Target, a CENP-C_C domain-containing protein from Trichonephila: MKNVTETPILNVATGEIENTVVHRPFQSLQWAAPPNEEKAYHLAKTFTSESKSFGFLDVFPFSTKEKQYSPVYNLQFVVVKGQLQVTIQDTSFTFTVGDSWIVPVGVPYSITNCSRTRALLSFSAFKE

Starting design, a 65-residue minibinder: MSEEEIIKFLTKLFKEALKELNIEMSDEQIKEYIKTFRKFNQDIEGVTVDDVEFFLSLFLPPIKR

Co-folded model of the target and the binder:
């Protein structure tokens, strides 16, 4: 069955049933590649609201999402598959499946996949 | 909307967001990042400066610090 992305959901504030997107199949995700790092990582968004957004980060074998910071959103990452070397400001970590970390607004971070297999992370982005 | 009108609209949103965040990007970089933004957002109808600010929280060019 193709693409059941909307489901009738009661809006408890209004009492009305609204067709609402409550799931996105992983295979339906639209991956975007950054300029000049297209072979290092891709990102895809799953859900977004006014103050929060969610999605996935796919880090290619032997590749790095090079050091950068988030100017507006705090970020949380969770390892779904693989293993990553992560530097947050001046501290480095090795994270494996199930591990999570936060990058506060303005904090430099980098993410490296030192393995020959792709790594997959879930991200959450949120404002205070 | 024509392709030219879409690019002008998104360029304006990017410049507004970058100014608010005090982030510098060249016109050439903005054009390249707009291509990524369109893939990331799929549908540009109703996008705002806030959507660009979210995008920039994930897709800024690397820094050297």
């Amino acid at each position: 069955m193709k693409n059941v992305t909307e489901t009738p959901i009661l809006n408890v504030a209004t009492g009305e049933i609204e067709n609402t997107v409550v799931h996105r199949p992983f295979q339906s995700l639209q991956w975007a590649a950054p300029p000049n790092e297209e072979k290092a990582y891709h990102l895809a968004k799953t859900f977004t609201s006014e103050s929060k957004s969610f999605g996935f980060l796919d880090v290619f074998p032997f590749s790095t999402k090079e050091k950068q910071y988030s100017p507006v959103y705090n970020l949380q990452f969770v390892v779904v598959k693989g293993q990553l070397q992560v530097t947050i400001q001046d501290t480095s970590f090795t994270f494996t499946v199930g591990d999570s970390w936060i990058v506060p607004v303005g904090v430099p971070y980098s993410i490296t996949n030192c393995s020959r297999t792709r790594a997959l992370l879930s991200f959450s982005a949120f404002k205070e | 909307m024509s392709e030219e009108e879409i690019i002008k609209f998104l360029t304006k949103l990017f410049k507004e967001a970058l100014k608010e965040l005090n982030i510098e990007m060249s016109d050439e970089q903005i054009k390249e990042y707009i291509k990524t933004f369109r893939k990331f957002n799929q549908d540009i109808e109703g996008v705002t400066v806030d959507d660009v600010e979210f995008f920039l929280s994930l897709f800024l060019p690397p820094i050297k610090r």

The site comprised a face of target strands and the loops around it. Binder helix 2 lay along target A32 to P35 and L43 to K45, while helix 3 covered a largely hydrophobic patch that included target Y73, L75, F123 and A125. Helix 1 reached target P71 and V72, and the binder's tail followed target E66 to Y69. All structures were computed, so every effect on binding is a prediction rather than a measurement.

In round 1, the D50M variant was predicted to perform on par with the running best, then the starting design. In helix 3, D50 only grazed target Y73 and K127, and methionine added just a glancing contact with target E50. The position appeared too peripheral for added hydrophobicity to matter, and D50 was retained.

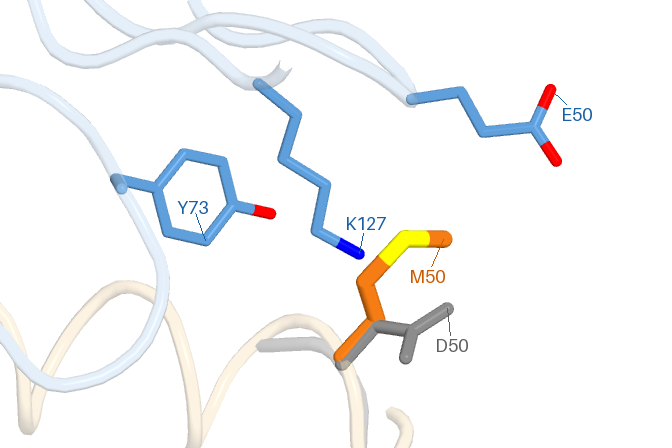
D50M near target E50, Y73 and K127, with the old side chain gray, the new one orange and target residues blue. Throughout, dashed lines are the polar contacts of just the one model drawn; the text goes by what most predictions agree on, which may be fewer bonds.

In round 2, L58R with P61L was likely a large setback. L58 in helix 3 had rested against target L75 and F123, with its backbone hydrogen-bonded to target K65, while P61 in the tail had skimmed target Q68. The variant could not be placed reliably on the target. A charge in a hydrophobic patch was a plausible cause, although loss of the proline could have contributed.

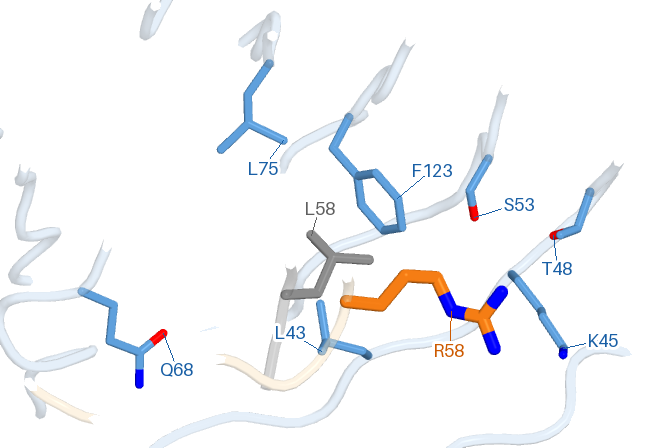
L58R among target residues including L43, L75 and F123.

In round 3, modelling indicated that L56Q with F59I greatly weakened the interface. Both lay in helix 3, where L56 had brushed target P71 and F59 had contacted target P34 and L43. No dependable binding arrangement emerged, leaving no new contacts to explain the loss or assign it to either substitution.

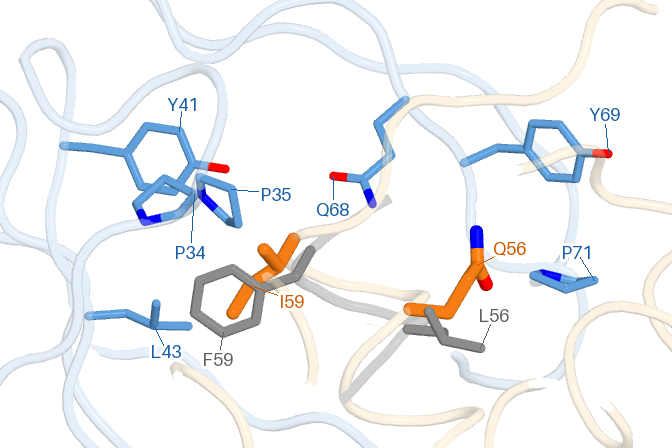
L56Q and F59I near target P34, L43 and P71.

In round 4, F40M made for a far worse predicted binder. F40 in helix 2 had lain across target A32, L43, A44 and K45, and methionine no longer reached A44. Binder K39, Q42 and P62 also lost contacts, despite gains at L58 and F59. A flat ring may have seated the helix better than a flexible chain could.

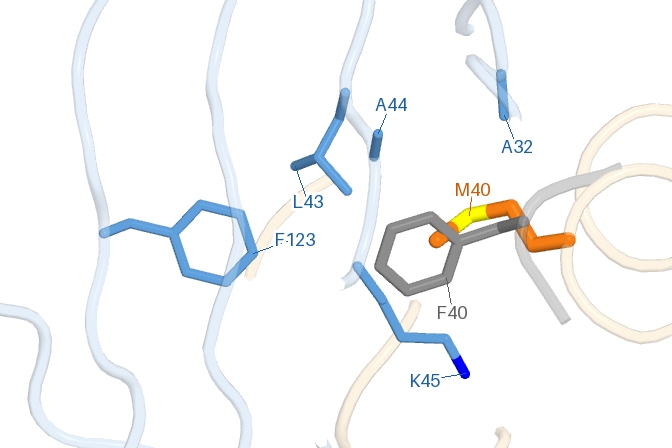
F40M beside target A32, L43, A44 and K45.

In round 5, engagement with the target likely faded with E53D and F59L. In helix 3, aspartate kept the contact with target V72, and leucine kept target P34 and L43 while adding Y41. Binder S57 gained hydrogen bonds and F40 lost target A32. These mixed changes did not clearly explain the decline.

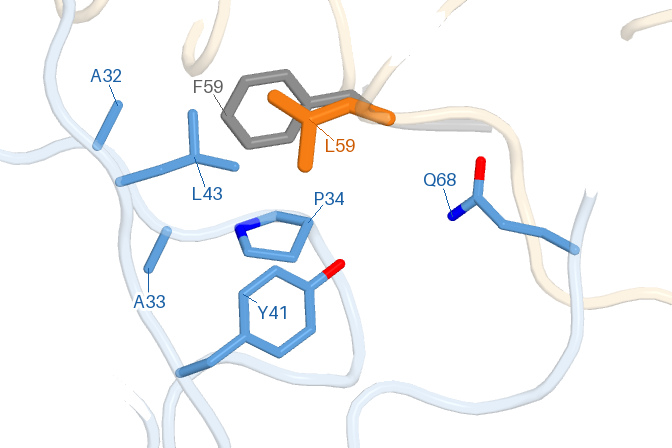
F59L beside target P34, Y41 and L43.

Round 6 combined L21F and L58Q, and the computed verdict was a severely impaired binder. In helix 1, phenylalanine kept target P71 but lost V72. Q58 hydrogen-bonded to target Y41 and K65 and touched L43, but gave up the leucine's packing against target L75 and F123. Polar bonds may have been a poor exchange for that packing, though the two substitutions were not separated.

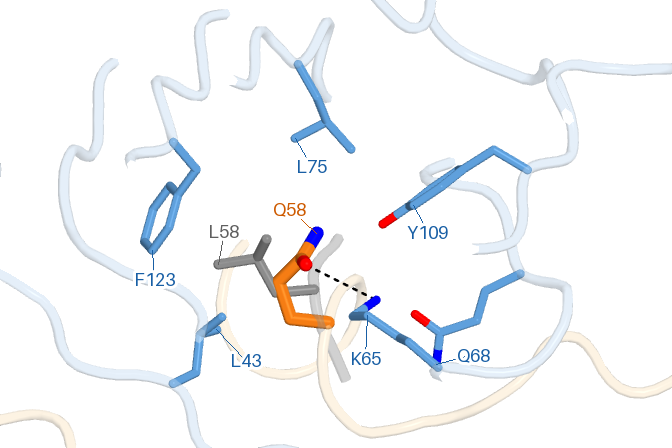
L58Q among target L43, K65, L75 and F123.

In round 7, the variant carrying N41W and E53I was predicted to perform about as well as the running best and was not kept. In helix 2, tryptophan replaced a hydrogen bond to target K45 with packing against K45 and T48. I53 contacted target V72 as glutamate had. Contacts lost at binder L21, I23 and K39 may have offset any gain.

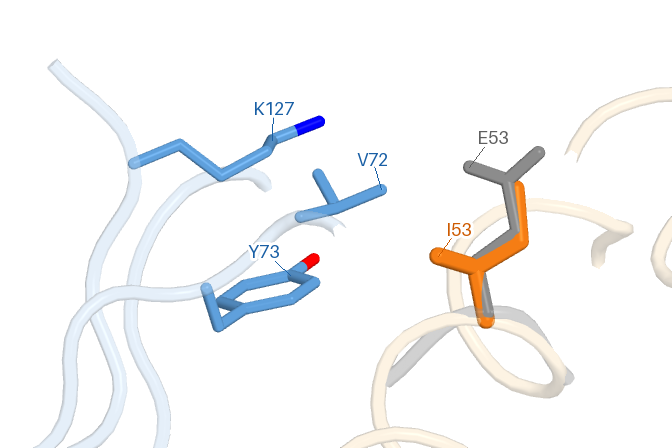
E53I near target V72, Y73 and K127.

In round 8, T36I with S57Y was likely a major setback. T36 in helix 2 had hydrogen-bonded to the backbone of target A33, and S57 in helix 3 to target S70 and the backbone of Y73. The variant's position on the target was uncertain. Replacing two small polar residues may have removed these bonds or crowded the interface.

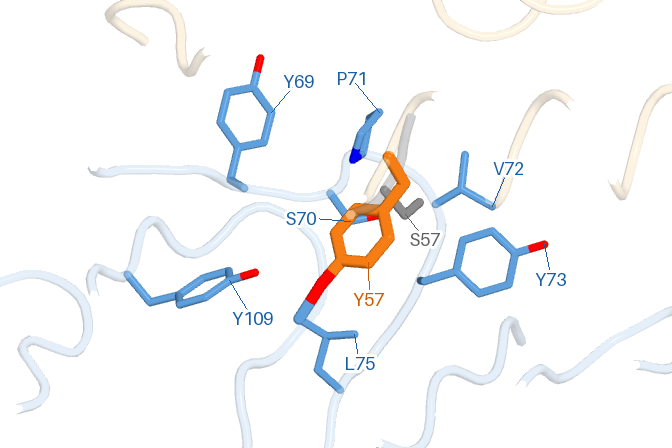
S57Y beside target S70, P71, V72 and Y73.

In round 9, modelling suggested that L21V left the interface intact. The shorter side chain still reached target P71 and V72, suggesting some tolerance of size at this edge. A new salt bridge between binder E53 and target K127 brought no evident benefit, and L21 stayed.

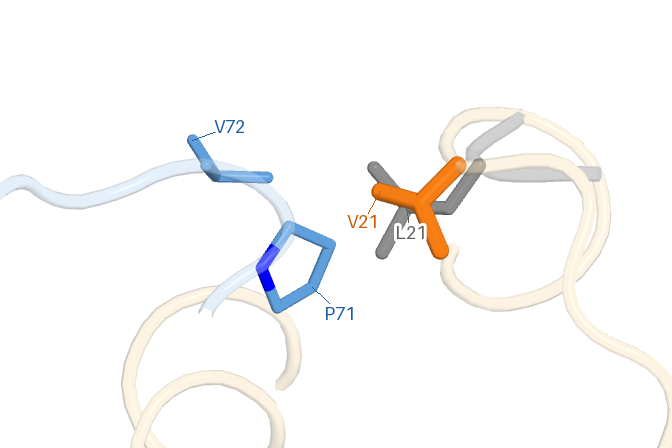
L21V beside target P71 and V72.

In round 10, E53K with F54T made for a worse binder in the predictions. K53 had only marginal contact with target V72, against which glutamate had packed. F54 in helix 3 had spanned target S53, Y73, F123 and A125, whereas threonine kept only Y73, adding a hydrogen bond to it. Reduced hydrophobic coverage probably mattered, but the charge reversal could not be excluded.

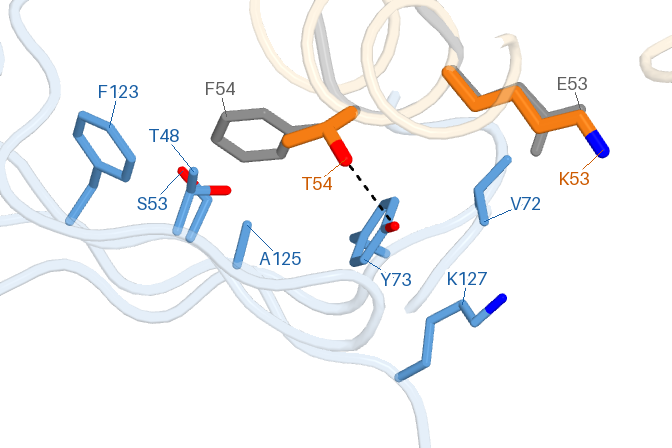
E53K and F54T among target S53, V72, Y73, F123 and A125.

In round 11, the S57D variant's engagement likely fell sharply. Aspartate kept the hydrogen bond to target S70, added contact with P71, and bonded to the backbone of V72 instead of Y73. Binder L21, I23 and L58 lost contact with target V72, P71 and L75, respectively. A larger, charged group may have been costly to bury here and displaced nearby packing.

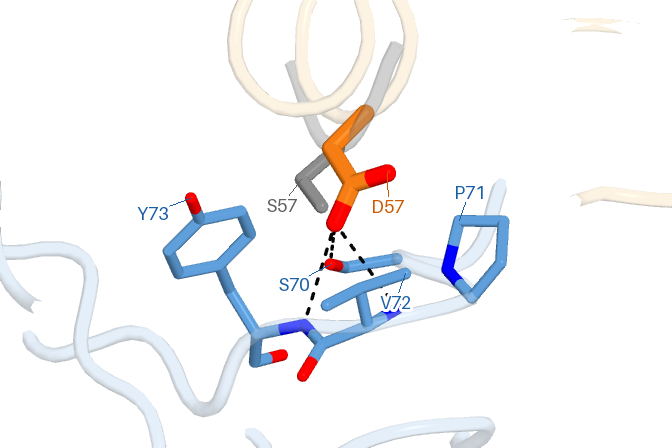
S57D beside target S70, P71, V72 and Y73.

In round 12, the F40Y variant was predicted to perform better than the running best and replaced it. Tyrosine preserved the ring's contacts with target A32, L43, A44 and K45. Binder F54 shifted from target F123 toward T48, E50 and S51, while binder S57 lost its packing against target S70 and its bond to the Y73 backbone. The new hydroxyl showed no hydrogen bond to the target, so the benefit may have come from altered seating.

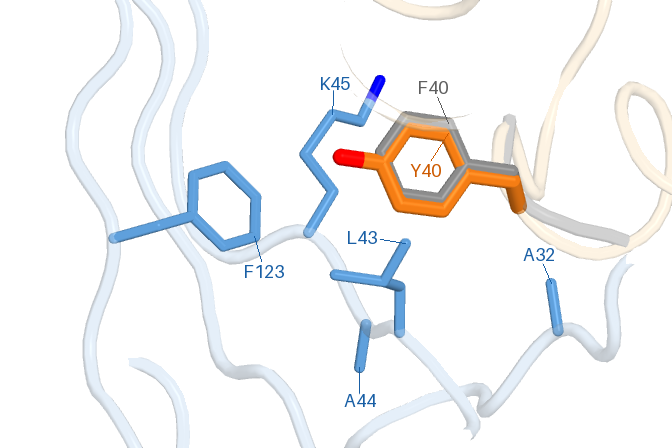
F40Y beside target A32, L43, A44 and K45.

In round 13, adding K39I and F59T to the F40Y design was likely an improvement, and both were carried forward. I39 in helix 2 contacted target A32 as lysine had, and T59 kept target P34 and L43. Binder L58 gained packing against target F77 and a backbone hydrogen bond to target Y41, although binder E53 and L60 lost contacts. Isoleucine may have suited the nonpolar alanine, or the smaller threonine may have let helix 3 settle closer; neither was tested alone.

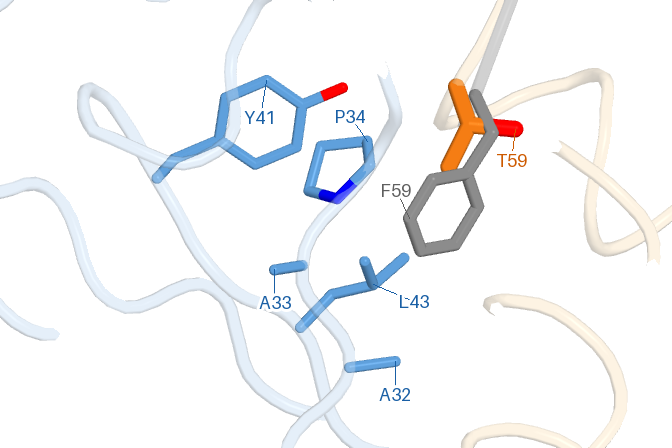
F59T beside target P34, Y41 and L43.

In round 14, modelling indicated that L58I left the interface about as strong as before. Isoleucine retained the backbone hydrogen bonds to target Y41 and K65 and the packing against L43, L75 and F123, losing only F77. The patch appeared to accept either aliphatic shape, and L58 was kept.

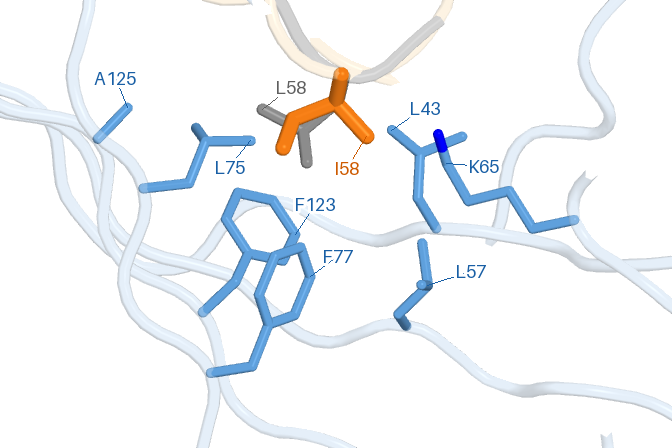
L58I among target L43, K65, L75, F77 and F123.

In round 15, Y33M with T36F made for a much poorer predicted binder. In helix 2, M33 touched target P35 as tyrosine had. F36 spread beyond target A32 and A33 onto P34, P35 and L43 but lost the hydrogen bond to the A33 backbone. Binder F54 lost target T48, and binder L58 lost target Y41 and F77. The bulky ring may have unseated helix 3, though Y33M could have shared responsibility.

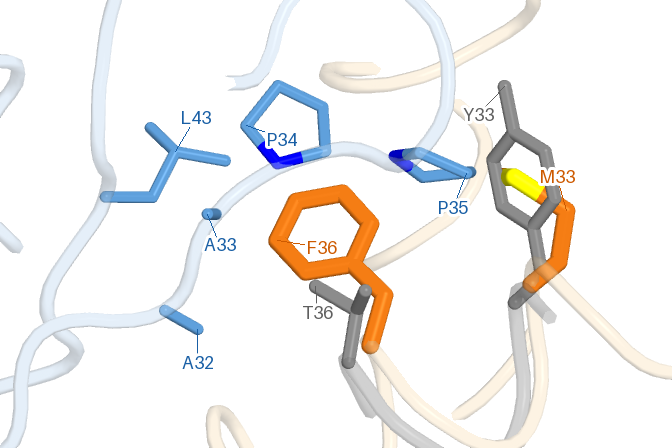
Y33M and T36F along target A32, A33, P34, P35 and L43.

In round 16, the S57A variant's engagement likely remained steady, and serine was retained. Alanine gave up the hydrogen bond to target S70 but still lay against Y73. Taken with the aspartate and tyrosine variants, this suggested that a small, uncharged side chain mattered more than the bond.

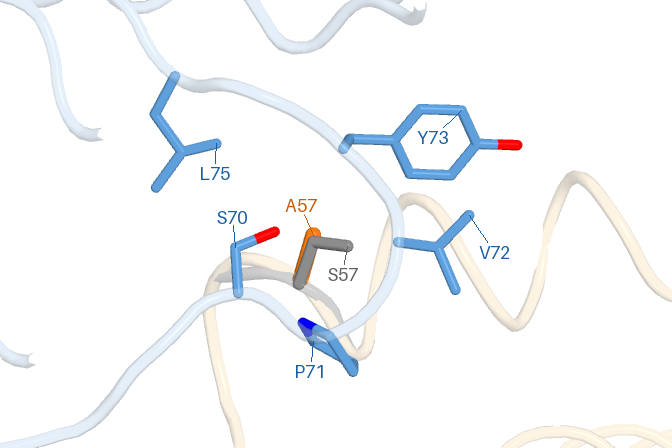
S57A beside target S70 and Y73.

Round 17 paired L21M with D50N, and the computed verdict was an equivalent binder. Methionine covered target P71 and V72 as leucine had. N50 formed a hydrogen bond to the backbone of target E50, a residue that aspartate had scarcely reached. Such a peripheral bond may add little in competition with water, and neither substitution was kept.

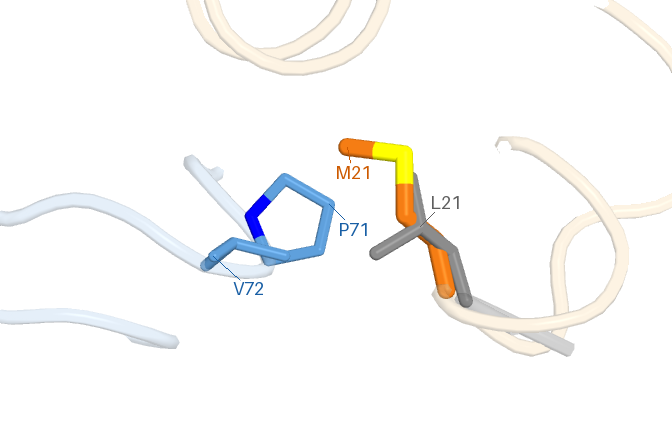
L21M beside target P71 and V72.

The best design overall came from round 13 and carried K39I, F40Y and F59T. It was predicted to bind better than the starting design, and its interface was modelled with confidence.

Final sequence: MSEEEIIKFLTKLFKEALKELNIEMSDEQIKEYIKTFRIYNQDIEGVTVDDVEFFLSLTLPPIKR

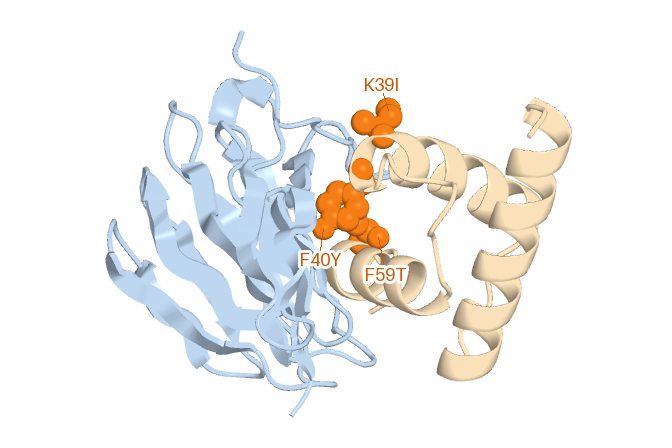
The final complex, with the target pale blue, the binder pale orange, and the K39I, F40Y and F59T side chains as orange spheres.

Overall, the predictions favored an interface carried by binder helices 2 and 3. Position 40 preferred an aromatic ring over target A32 and L43 to K45, with tyrosine ahead of phenylalanine. Position 57 suited serine or alanine beside target Y73, and position 58 suited leucine or isoleucine against target L75 and F123. Paired substitutions gave less direct support for threonine at 36, phenylalanine at 54, and isoleucine at 39 together with threonine at 59. Binder positions 21, 41, 50 and 53 tolerated some variation without predicted gain.

The predictions argued most directly against methionine at 40 and aspartate at 57. They also disfavored pairs that placed a polar or charged residue at 58, larger side chains at 36 or 57, threonine at 54, or leucine or isoleucine at 59. Extra hydrogen bonds and broader local contact did not reliably improve modelled binding, particularly when the central hydrophobic packing was disturbed.